# Mutating an antibody Fv against a plant beta-galactosidase

The target is a beta-galactosidase from flowering plants (Mesangiospermae), possibly a single domain of the enzyme.

Target sequence: MNTVAPELHLQCDEGHVISKITFASYGTPSGCCQNFSVGNCHASTTLDLVTEACVGKTKCSISVTNDVFGDPCRKVVKDLAVEAECSPPLATKEPLGDM

Starting Fv, with each chain numbered sequentially: VH: QVQLPESGPRLVKPSETLSLTCSVSGELISDIPRRWTWIRQHPGKGLEWIGNIYRRGVTDYSPSLKTRLTISIDTSKNQFYLRLNSATAADTAVYYCARDSEPGGLYEDLDPEIMVWGQGTTVTVSS VL: DIVMTQSPLSLPVTPGEPASISCRSSQSLVNLNGYIVLDWYLQKPGQSPQLLIYLASNRLSGVPDRFSGSGSGTYFTLKISRVEAEDVGVYYCMQDLQYPFTFGQGTKVEIK

Predicted starting complex, target first:
Amino acid sequence: MNTVAPELHLQCDEGHVISKITFASYGTPSGCCQNFSVGNCHASTTLDLVTEACVGKTKCSISVTNDVFGDPCRKVVKDLAVEAECSPPLATKEPLGDM
Amino acid sequence: QVQLPESGPRLVKPSETLSLTCSVSGELISDIPRRWTWIRQHPGKGLEWIGNIYRRGVTDYSPSLKTRLTISIDTSKNQFYLRLNSATAADTAVYYCARDSEPGGLYEDLDPEIMVWGQGTTVTVSS
Amino acid sequence: DIVMTQSPLSLPVTPGEPASISCRSSQSLVNLNGYIVLDWYLQKPGQSPQLLIYLASNRLSGVPDRFSGSGSGTYFTLKISRVEAEDVGVYYCMQDLQYPFTFGQGTKVEIK
């Protein structure tokens, strides 16, 4: 149903924040659930823009428009696919631990 | 009615920066999402798309100019700008600002893009 | 970059007679949704360019019906069924399928 300019909403469960964006593509992405791929149309700045808007928050909203991402392919219906990880914010953070 | 006067120095020395302003009147840049565009016309030659900017600052640049090119926007002044570093004689042209189609997303409007052009300003790059 | 090549570059005409301008693209202008992303502009003497035809064949509102566009794939034609004196100027085809957007070299239409 094609009625309004959509927004993409990301939300973590209570007590968690968006810690990392693992996939982001504005254009013609395909697939789902840990199996997304960039299609023939992709705005190269998508990952950076989504990261800036969402990481560190429990939830975020992003307008799915050329106004936000630029237009990677003229006169083509475009979509936004995002995959993110959530992590607890209260945590004892390991700054660079590995040992 | 929307008007897009261009302004800036008409003579630029080689190696210096070409800087132009497009002042938008008749609508506010902040109100309606548009593609604000720079196009130039070389003497005795055709038209060349330079780049565009959206009200939120996202840009698209011609690859041939990208390394020297900055397009910026100031919604509080209702203006957008062209800055082209390291000017050469090849940058001599009439420069137009233009307003292009509304941004799309999941729905592409097939009606014609309403392109409004400024009247153009001639910039000469010469010693 | 998509190269746009116009022919002829100069087109002297007699008022009342037809005129035809062609434009070729170095690759297809059909987008992912099947639309031909090709526009025609007219730049009258001393004026900025103005849009005439969009999506290869659609006249902009207010453009006289003596103008028509056609084409497919990589070859496009603008026709004027009966040239009038006000039709003089330089005609450009333009693709806005992919960045950078590119124009043909222009066709100068002038009265013989």

All structures and effects described here come from computation and have not been measured at the bench.

## 1. VH position 107

Mutating VH tyrosine 107 to phenylalanine leaves predicted binding about the same. In CDR-H3, the tyrosine rests against target Val4, whereas phenylalanine only grazes target Pro6 and Val77. Neighboring VH Glu108 also stops packing against target Lys75. Neither the hydroxyl nor these contacts seem essential, and the starting Fv remains the working design.

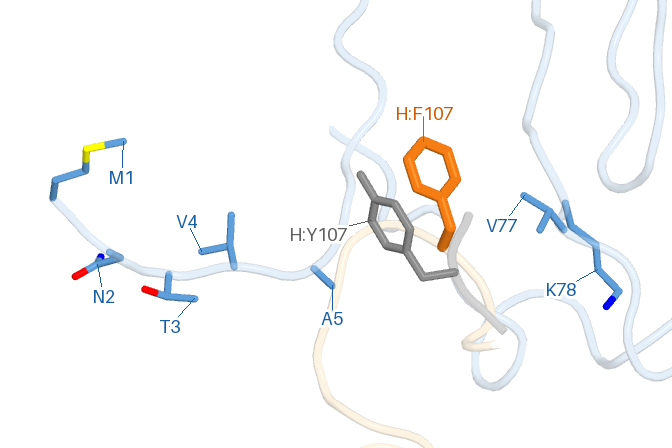
VH tyrosine 107 to phenylalanine near target Val4, Ala5 and Val77, with the old side chain gray, the new one orange and target residues blue. Each close-up shows one of several predicted models, with close polar atoms joined by dashes; some don't hold up in repeat predictions, and the text doesn't count them.

## 2. VH positions 105 and 107, VL position 35

This variant combines VH glycine 105 to aspartate, VH tyrosine 107 to threonine and VL tyrosine 35 to lysine, and it is a comparable predicted binder. VH Gly105 forms a main-chain hydrogen bond with target Lys78, which aspartate gives up. Threonine loses the Val4 contact, and the lysine in CDR-L1 loses a faint touch on target Lys75.

The Fv shifts, and VH Glu102 now packs against and hydrogen-bonds to target Asn66, which may offset the losses. The mutations are not kept.

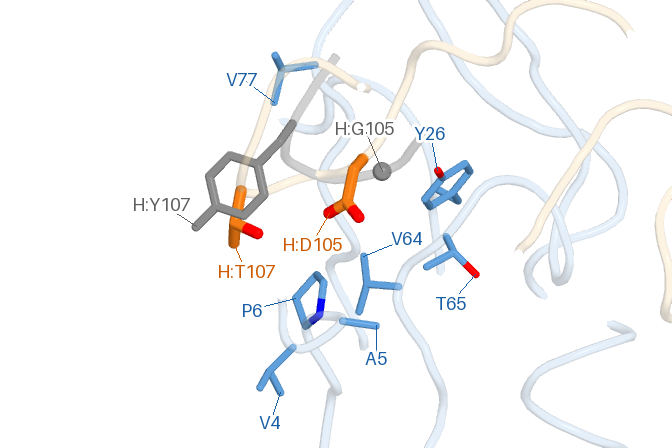
VH glycine 105 to aspartate and tyrosine 107 to threonine, with target Val4, Pro6, Tyr26 and Val77.

## 3. VH positions 35 and 54, VL positions 31 and 101

Together, VH arginine 35 to aspartate, VH tyrosine 54 to histidine, VL asparagine 31 to tryptophan and VL phenylalanine 101 to glutamine give a poorer predicted binder. The variant cannot be placed reliably on the target, so only the old contacts are informative.

VH Arg35 lies near target Arg74, so an acid might look like a way to relieve repulsion. However, the variant also replaces VH Tyr54, which lies against target Asp67 and Gly70, and VL Asn31, which hydrogen-bonds to the backbone of target Lys75. VL Phe101 has no lasting contact. No single mutation can be blamed, and all are discarded.

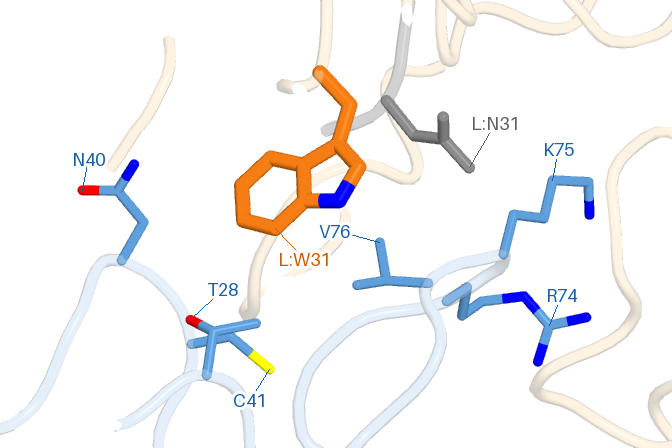
VL asparagine 31 to tryptophan, with target Asn40, Arg74, Lys75 and Val76.

## 4. VH positions 103 and 104, VL position 32

A better predicted binder results from VH proline 103 to glycine, VH glycine 104 to aspartate and VL leucine 32 to phenylalanine. The proline makes no stable contact, but VH Gly103 forms main-chain hydrogen bonds with Asn66 and Asp67 in a target helix. Glycine offers an amide hydrogen and a flexibility that proline lacks, which plausibly lets CDR-H3 settle there.

VH Asp104 only brushes the target around Tyr26 and Thr65. VL Phe32 packs against target Asn40, which leucine merely grazed, although some packing on target Lys75 and Val76 is lost elsewhere. The gain belongs to the set, which becomes the working design.

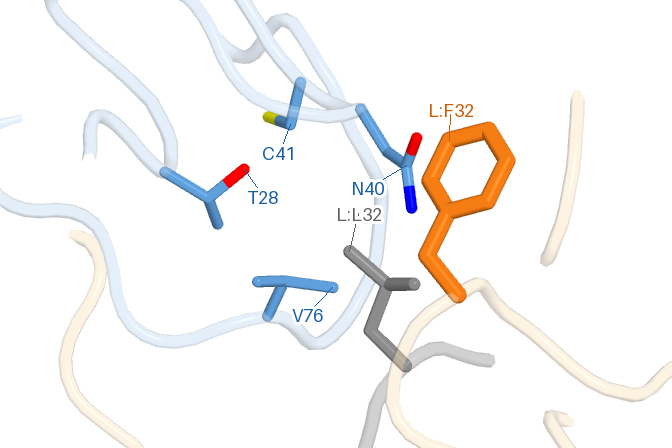
VL leucine 32 to phenylalanine, with target Thr28, Asn40, Cys41 and Val76.

## 5. VH position 104

Reverting VH aspartate 104 to glycine makes no appreciable difference to predicted binding. Both residues skim target Tyr26 and Asn66, and with glycine, adjacent VH Gly105 gains a backbone hydrogen bond to Tyr26. The aspartate therefore seems to contribute little to the previous gain. The working design retains it.

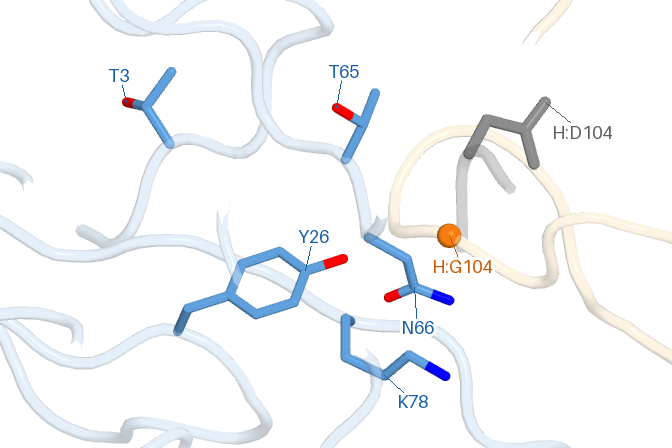
VH aspartate 104 to glycine, with target Tyr26, Thr65, Asn66 and Lys78.

## 6. VH position 113

With VH glutamate 113 to aspartate, the Fv is an equivalent predicted binder. This CDR-H3 glutamate forms a salt bridge with target Arg74 in the starting model, but has no persistent contact in the working design. Neither does aspartate, so shortening the side chain has little to disturb. Glutamate stays.

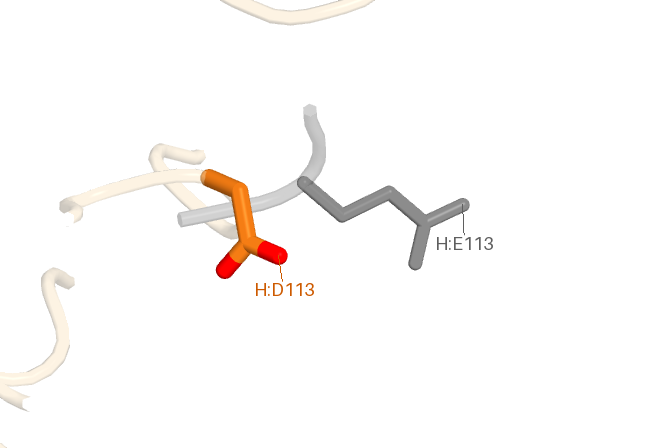
VH glutamate 113 to aspartate, with no target residue near enough to be drawn.

## 7. VL position 55

Predicted binding is essentially unchanged by VL leucine 55 to arginine. The CDR-L2 leucine lies against target Lys75, while arginine finds no lasting partner, perhaps because it avoids the like charge. That packing appears dispensable, but arginine adds nothing and is not adopted.

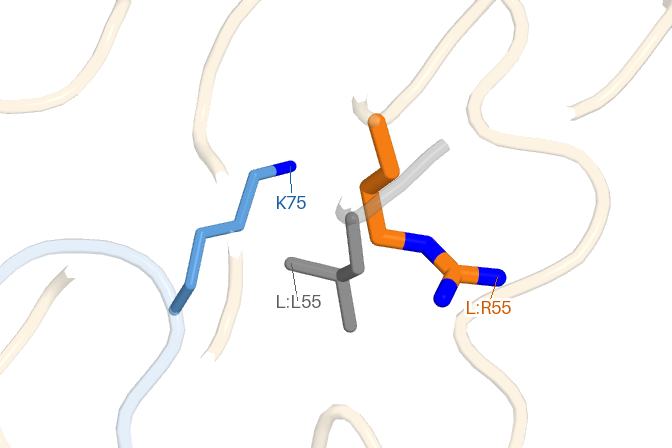
VL leucine 55 to arginine beside target Lys75.

## 8. VH position 109

Changing VH aspartate 109 to serine yields a similar predicted binder. The aspartate has only a glancing contact with target Lys75, and serine has no consistent one. An acid that is merely near a lysine, without forming a salt bridge, may contribute little. The working design is unchanged.

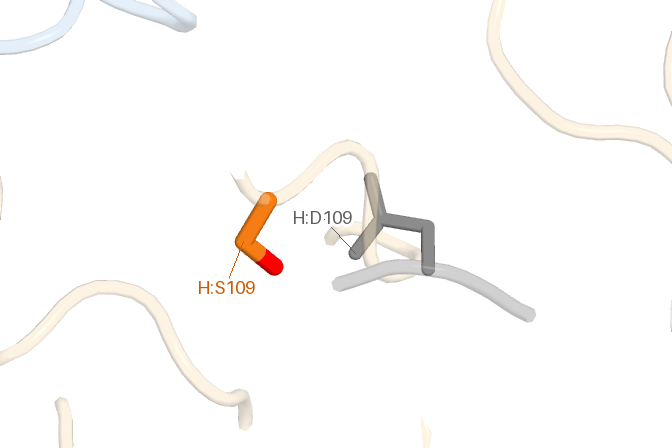
VH aspartate 109 to serine, with the old binder laid onto the new pose and no target residue close enough to draw.

## 9. VH position 103

VH glycine 103 to phenylalanine makes the Fv a poorer predicted binder. The main-chain hydrogen bonds to target Asn66 and Asp67 disappear, and the ring only brushes target Asn66, Asp71, Val76 and Lys78. New packing between VH Arg35 and target Arg74 does not compensate.

Since neither proline nor phenylalanine makes those bonds, the position probably needs a small, flexible residue that lets the backbone approach the helix. Glycine is kept.

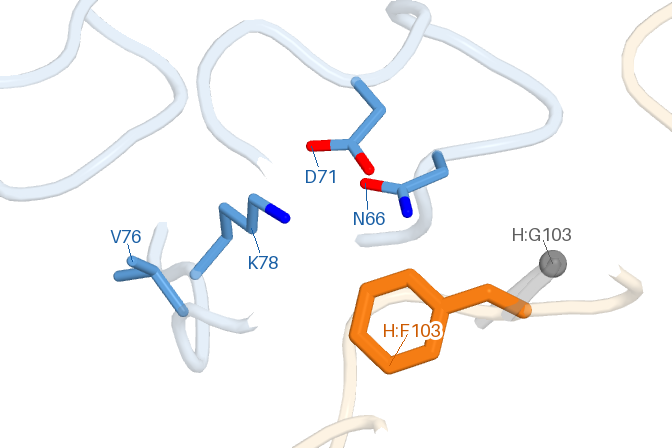
VH glycine 103 to phenylalanine, with target Asn66, Asp71, Val76 and Lys78.

## 10. VH position 102

The single mutation VH glutamate 102 to leucine produces a better predicted binder. The glutamate looks well connected, with a backbone hydrogen bond to target Asn66 and salt bridges to target Arg74 and Lys75, but it also sits close to the negative charge of target Asp71. Leucine simply packs against Asn66, and VH Val58 in CDR-H2 gains contact with target Phe69.

Repulsion and the cost of stripping water from a carboxylate may have outweighed the salt bridges. Leucine joins the working design.

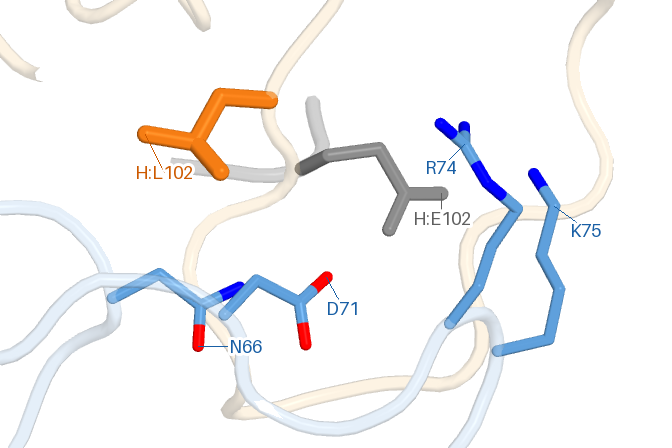
VH glutamate 102 to leucine, with target Asn66, Asp71, Arg74 and Lys75.

## 11. VH positions 104 and 105, VL position 33

Combining VH aspartate 104 to glutamate, VH glycine 105 to leucine and VL asparagine 33 to glutamine gives a far poorer predicted binder. Each larger side chain finds something to lean on: glutamate on target Thr65 and Asn66, leucine on Lys75, and glutamine on Val76 and Val77.

However, the Fv shifts. The main-chain pairings of VH Asp104 with Asn66 and VH Gly105 with Lys78 are lost, although glutamate still hydrogen-bonds to the Asn66 backbone. VH Gly103 loses its bond to Asn66, and VH Arg35 lets go of target Asp71. The added bulk probably displaces a closely fitted loop, though the individual effects cannot be separated. The set is dropped.

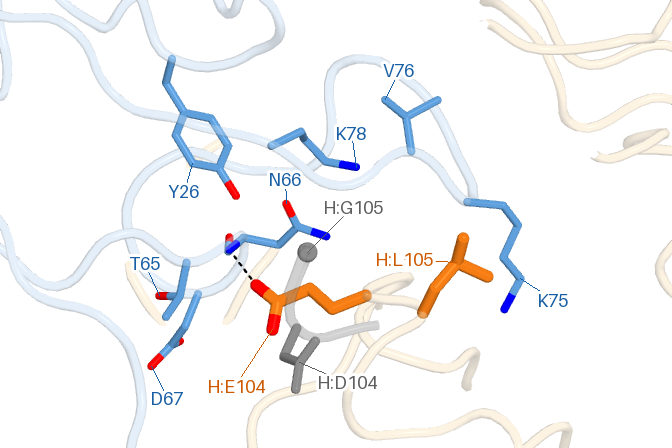
VH aspartate 104 to glutamate and glycine 105 to leucine, with target Thr65, Asn66, Lys75 and Lys78.

## 12. VL positions 35, 37 and 96

The variant carrying VL tyrosine 35 to phenylalanine, valine 37 to isoleucine and aspartate 96 to tyrosine is neither a better nor a poorer predicted binder. VL position 35 grazes target Lys75 with either ring. Isoleucine packs against Lys75, where valine only brushed target Arg74. In CDR-L3, tyrosine keeps the aspartate's packing on Arg74 but forfeits the salt bridge.

Elsewhere, VL Asn33 gains a hydrogen bond to the Lys75 backbone and VH Val58 leaves target Phe69. Gains and losses may cancel, and nothing is carried forward.

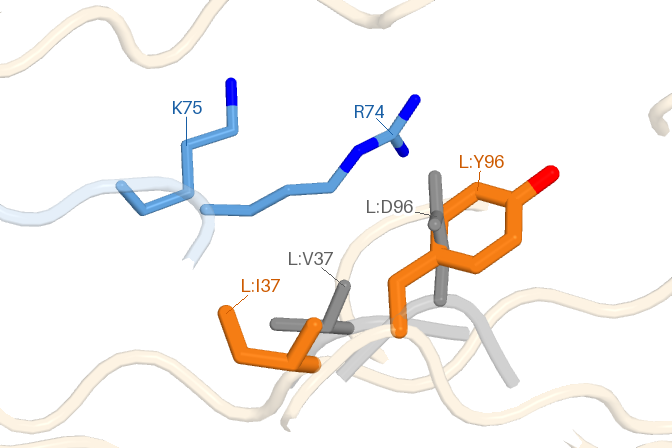
VL aspartate 96 to tyrosine and valine 37 to isoleucine, with target Arg74 and Lys75.

## 13. VH position 35

Mutating VH arginine 35 to proline results in a poorer predicted binder. Despite lying near target Arg74, this CDR-H1 arginine holds target Asp71 through a salt bridge and a hydrogen bond to its backbone. Proline does neither.

VH Tyr54 also moves from target Gly70 and Asp71 toward Asn66 and Asp67, VH Val58 loses Phe69, and VL Phe101 meets Arg74. The grip on Asp71 seems worth the nearby like charge, though proline may also distort the backbone. Arginine stays.

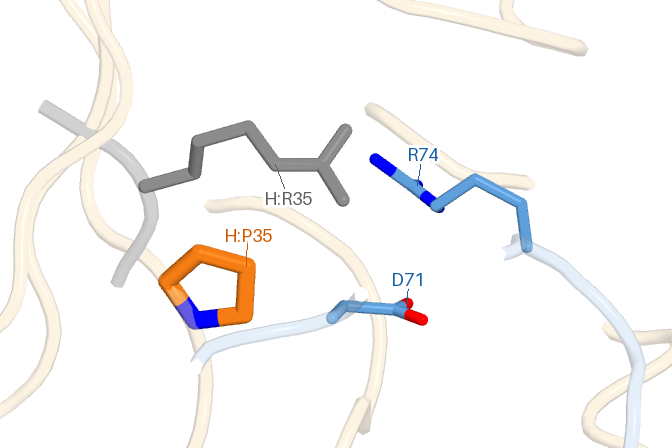
VH arginine 35 to proline, with target Asp71 and Arg74.

## 14. VH positions 100 and 106, VL positions 32 and 97

With VH aspartate 100 to glutamate, VH leucine 106 to tryptophan, VL phenylalanine 32 to leucine and VL leucine 97 to tryptophan, the Fv is a better predicted binder. VH Leu106 packs only on target Pro6. Tryptophan spreads across target Asn2, Val4, Ala5, Pro6 and Thr65, and hydrogen-bonds to the Asn2 backbone. VL Trp97 reaches target Cys73 and Val76, where leucine had no stable contact.

The restored VL Leu32 trades target Asn40 for Thr28 and Val76, while VH Glu100 gives up the aspartate's salt bridge with Arg74. VH Val58 adds contact with target Leu49, and VL Asn33 bonds to the Lys75 backbone. Burial of nonpolar surface by the tryptophans is a plausible explanation, but neither is tested alone. The whole set enters the working design.

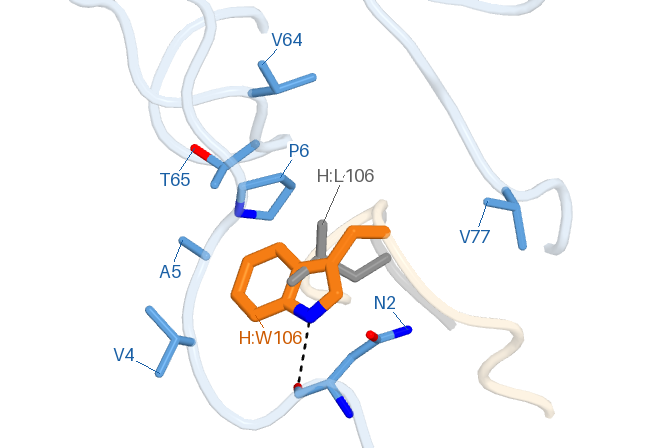
VH leucine 106 to tryptophan, with target Asn2, Val4, Ala5, Pro6 and Thr65.

## 15. VH position 105

VH glycine 105 to lysine gives a poorer predicted binder. The main-chain hydrogen bond with target Lys78 vanishes, and the lysine makes no lasting contact. VH Asp109 and Asp111 lose their backbone bonds to target Lys75. VH Asp104 exchanges its main-chain pairing with target Asn66 for other local contacts, and VH Leu102 picks up target Asp67.

Aspartate, leucine and lysine at VH 105 all lose the Lys78 bond, suggesting that it depends on glycine's geometry. The aspartate variant held level, so the loss can apparently be offset, whereas lysine brings positive charge to an already basic loop. Glycine is retained.

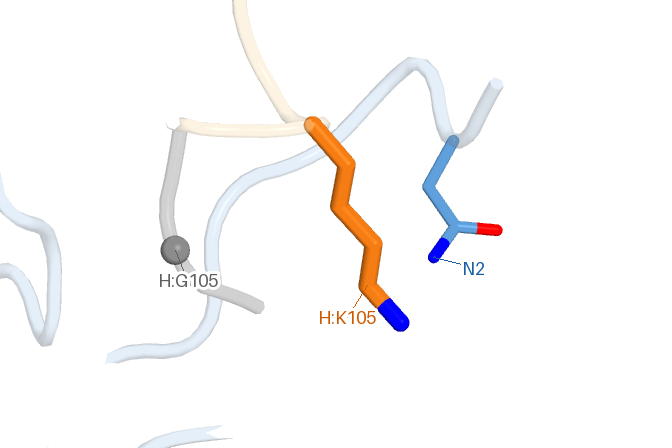
VH glycine 105 to lysine near target Asn2, with the old binder laid onto the new pose.

## The resulting design

The best design is variant 14, a far better predicted binder than the starting Fv, with a confidently modelled interface. It carries Glu100, Leu102, Gly103, Asp104 and Trp106 in VH and Trp97 in VL, while VL position 32 is leucine again.

Final sequence: VH: QVQLPESGPRLVKPSETLSLTCSVSGELISDIPRRWTWIRQHPGKGLEWIGNIYRRGVTDYSPSLKTRLTISIDTSKNQFYLRLNSATAADTAVYYCARESLGDGWYEDLDPEIMVWGQGTTVTVSS VL: DIVMTQSPLSLPVTPGEPASISCRSSQSLVNLNGYIVLDWYLQKPGQSPQLLIYLASNRLSGVPDRFSGSGSGTYFTLKISRVEAEDVGVYYCMQDWQYPFTFGQGTKVEIK

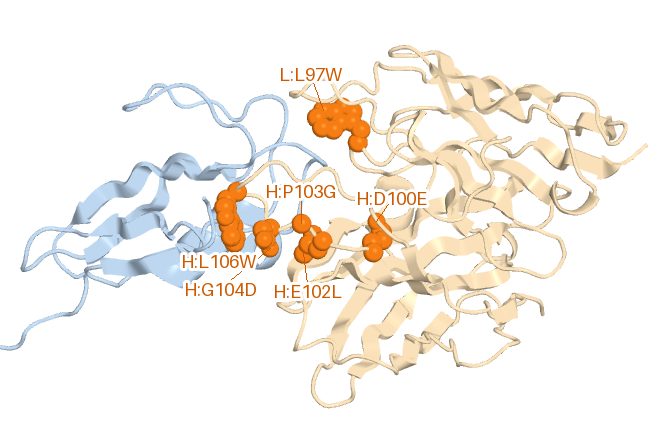
The final complex, with the target pale blue, the binder pale orange and side chains that differ from the start as orange spheres.

## What this target wants from a binder

The predictions favor a CDR-H3 whose backbone lies close against target Asn66 and Lys78. That means glycine at VH 103 and 105, with uncharged leucine at VH 102. VH 104 accepts aspartate or glycine.

Around target Asp67 to Asp71, they favor keeping VH Arg35 and Tyr54 to hydrogen-bond with the Asp71 backbone, VH Arg55 to pair with Asp67, and nonpolar VH Val58 against Leu49 and Phe69. Large aromatics appear to suit VH 106, over the target's N-terminal segment, and VL 97, against Cys73 and Val76, although the evidence for both comes from one combined variant.

In the final model, VH Glu113 and VL Asp96 form salt bridges with target Arg74, and VL Asn31 and Asn33 bond to the Lys75 backbone. Individual salt bridges to this basic loop often seem expendable, and the substitutions tried at VH 107, 109 and 113 and VL 55 make little difference. The predictions argue against bulk at VH 103 or 105, glutamate at VH 102 beside target Asp71, and removal of VH Arg35.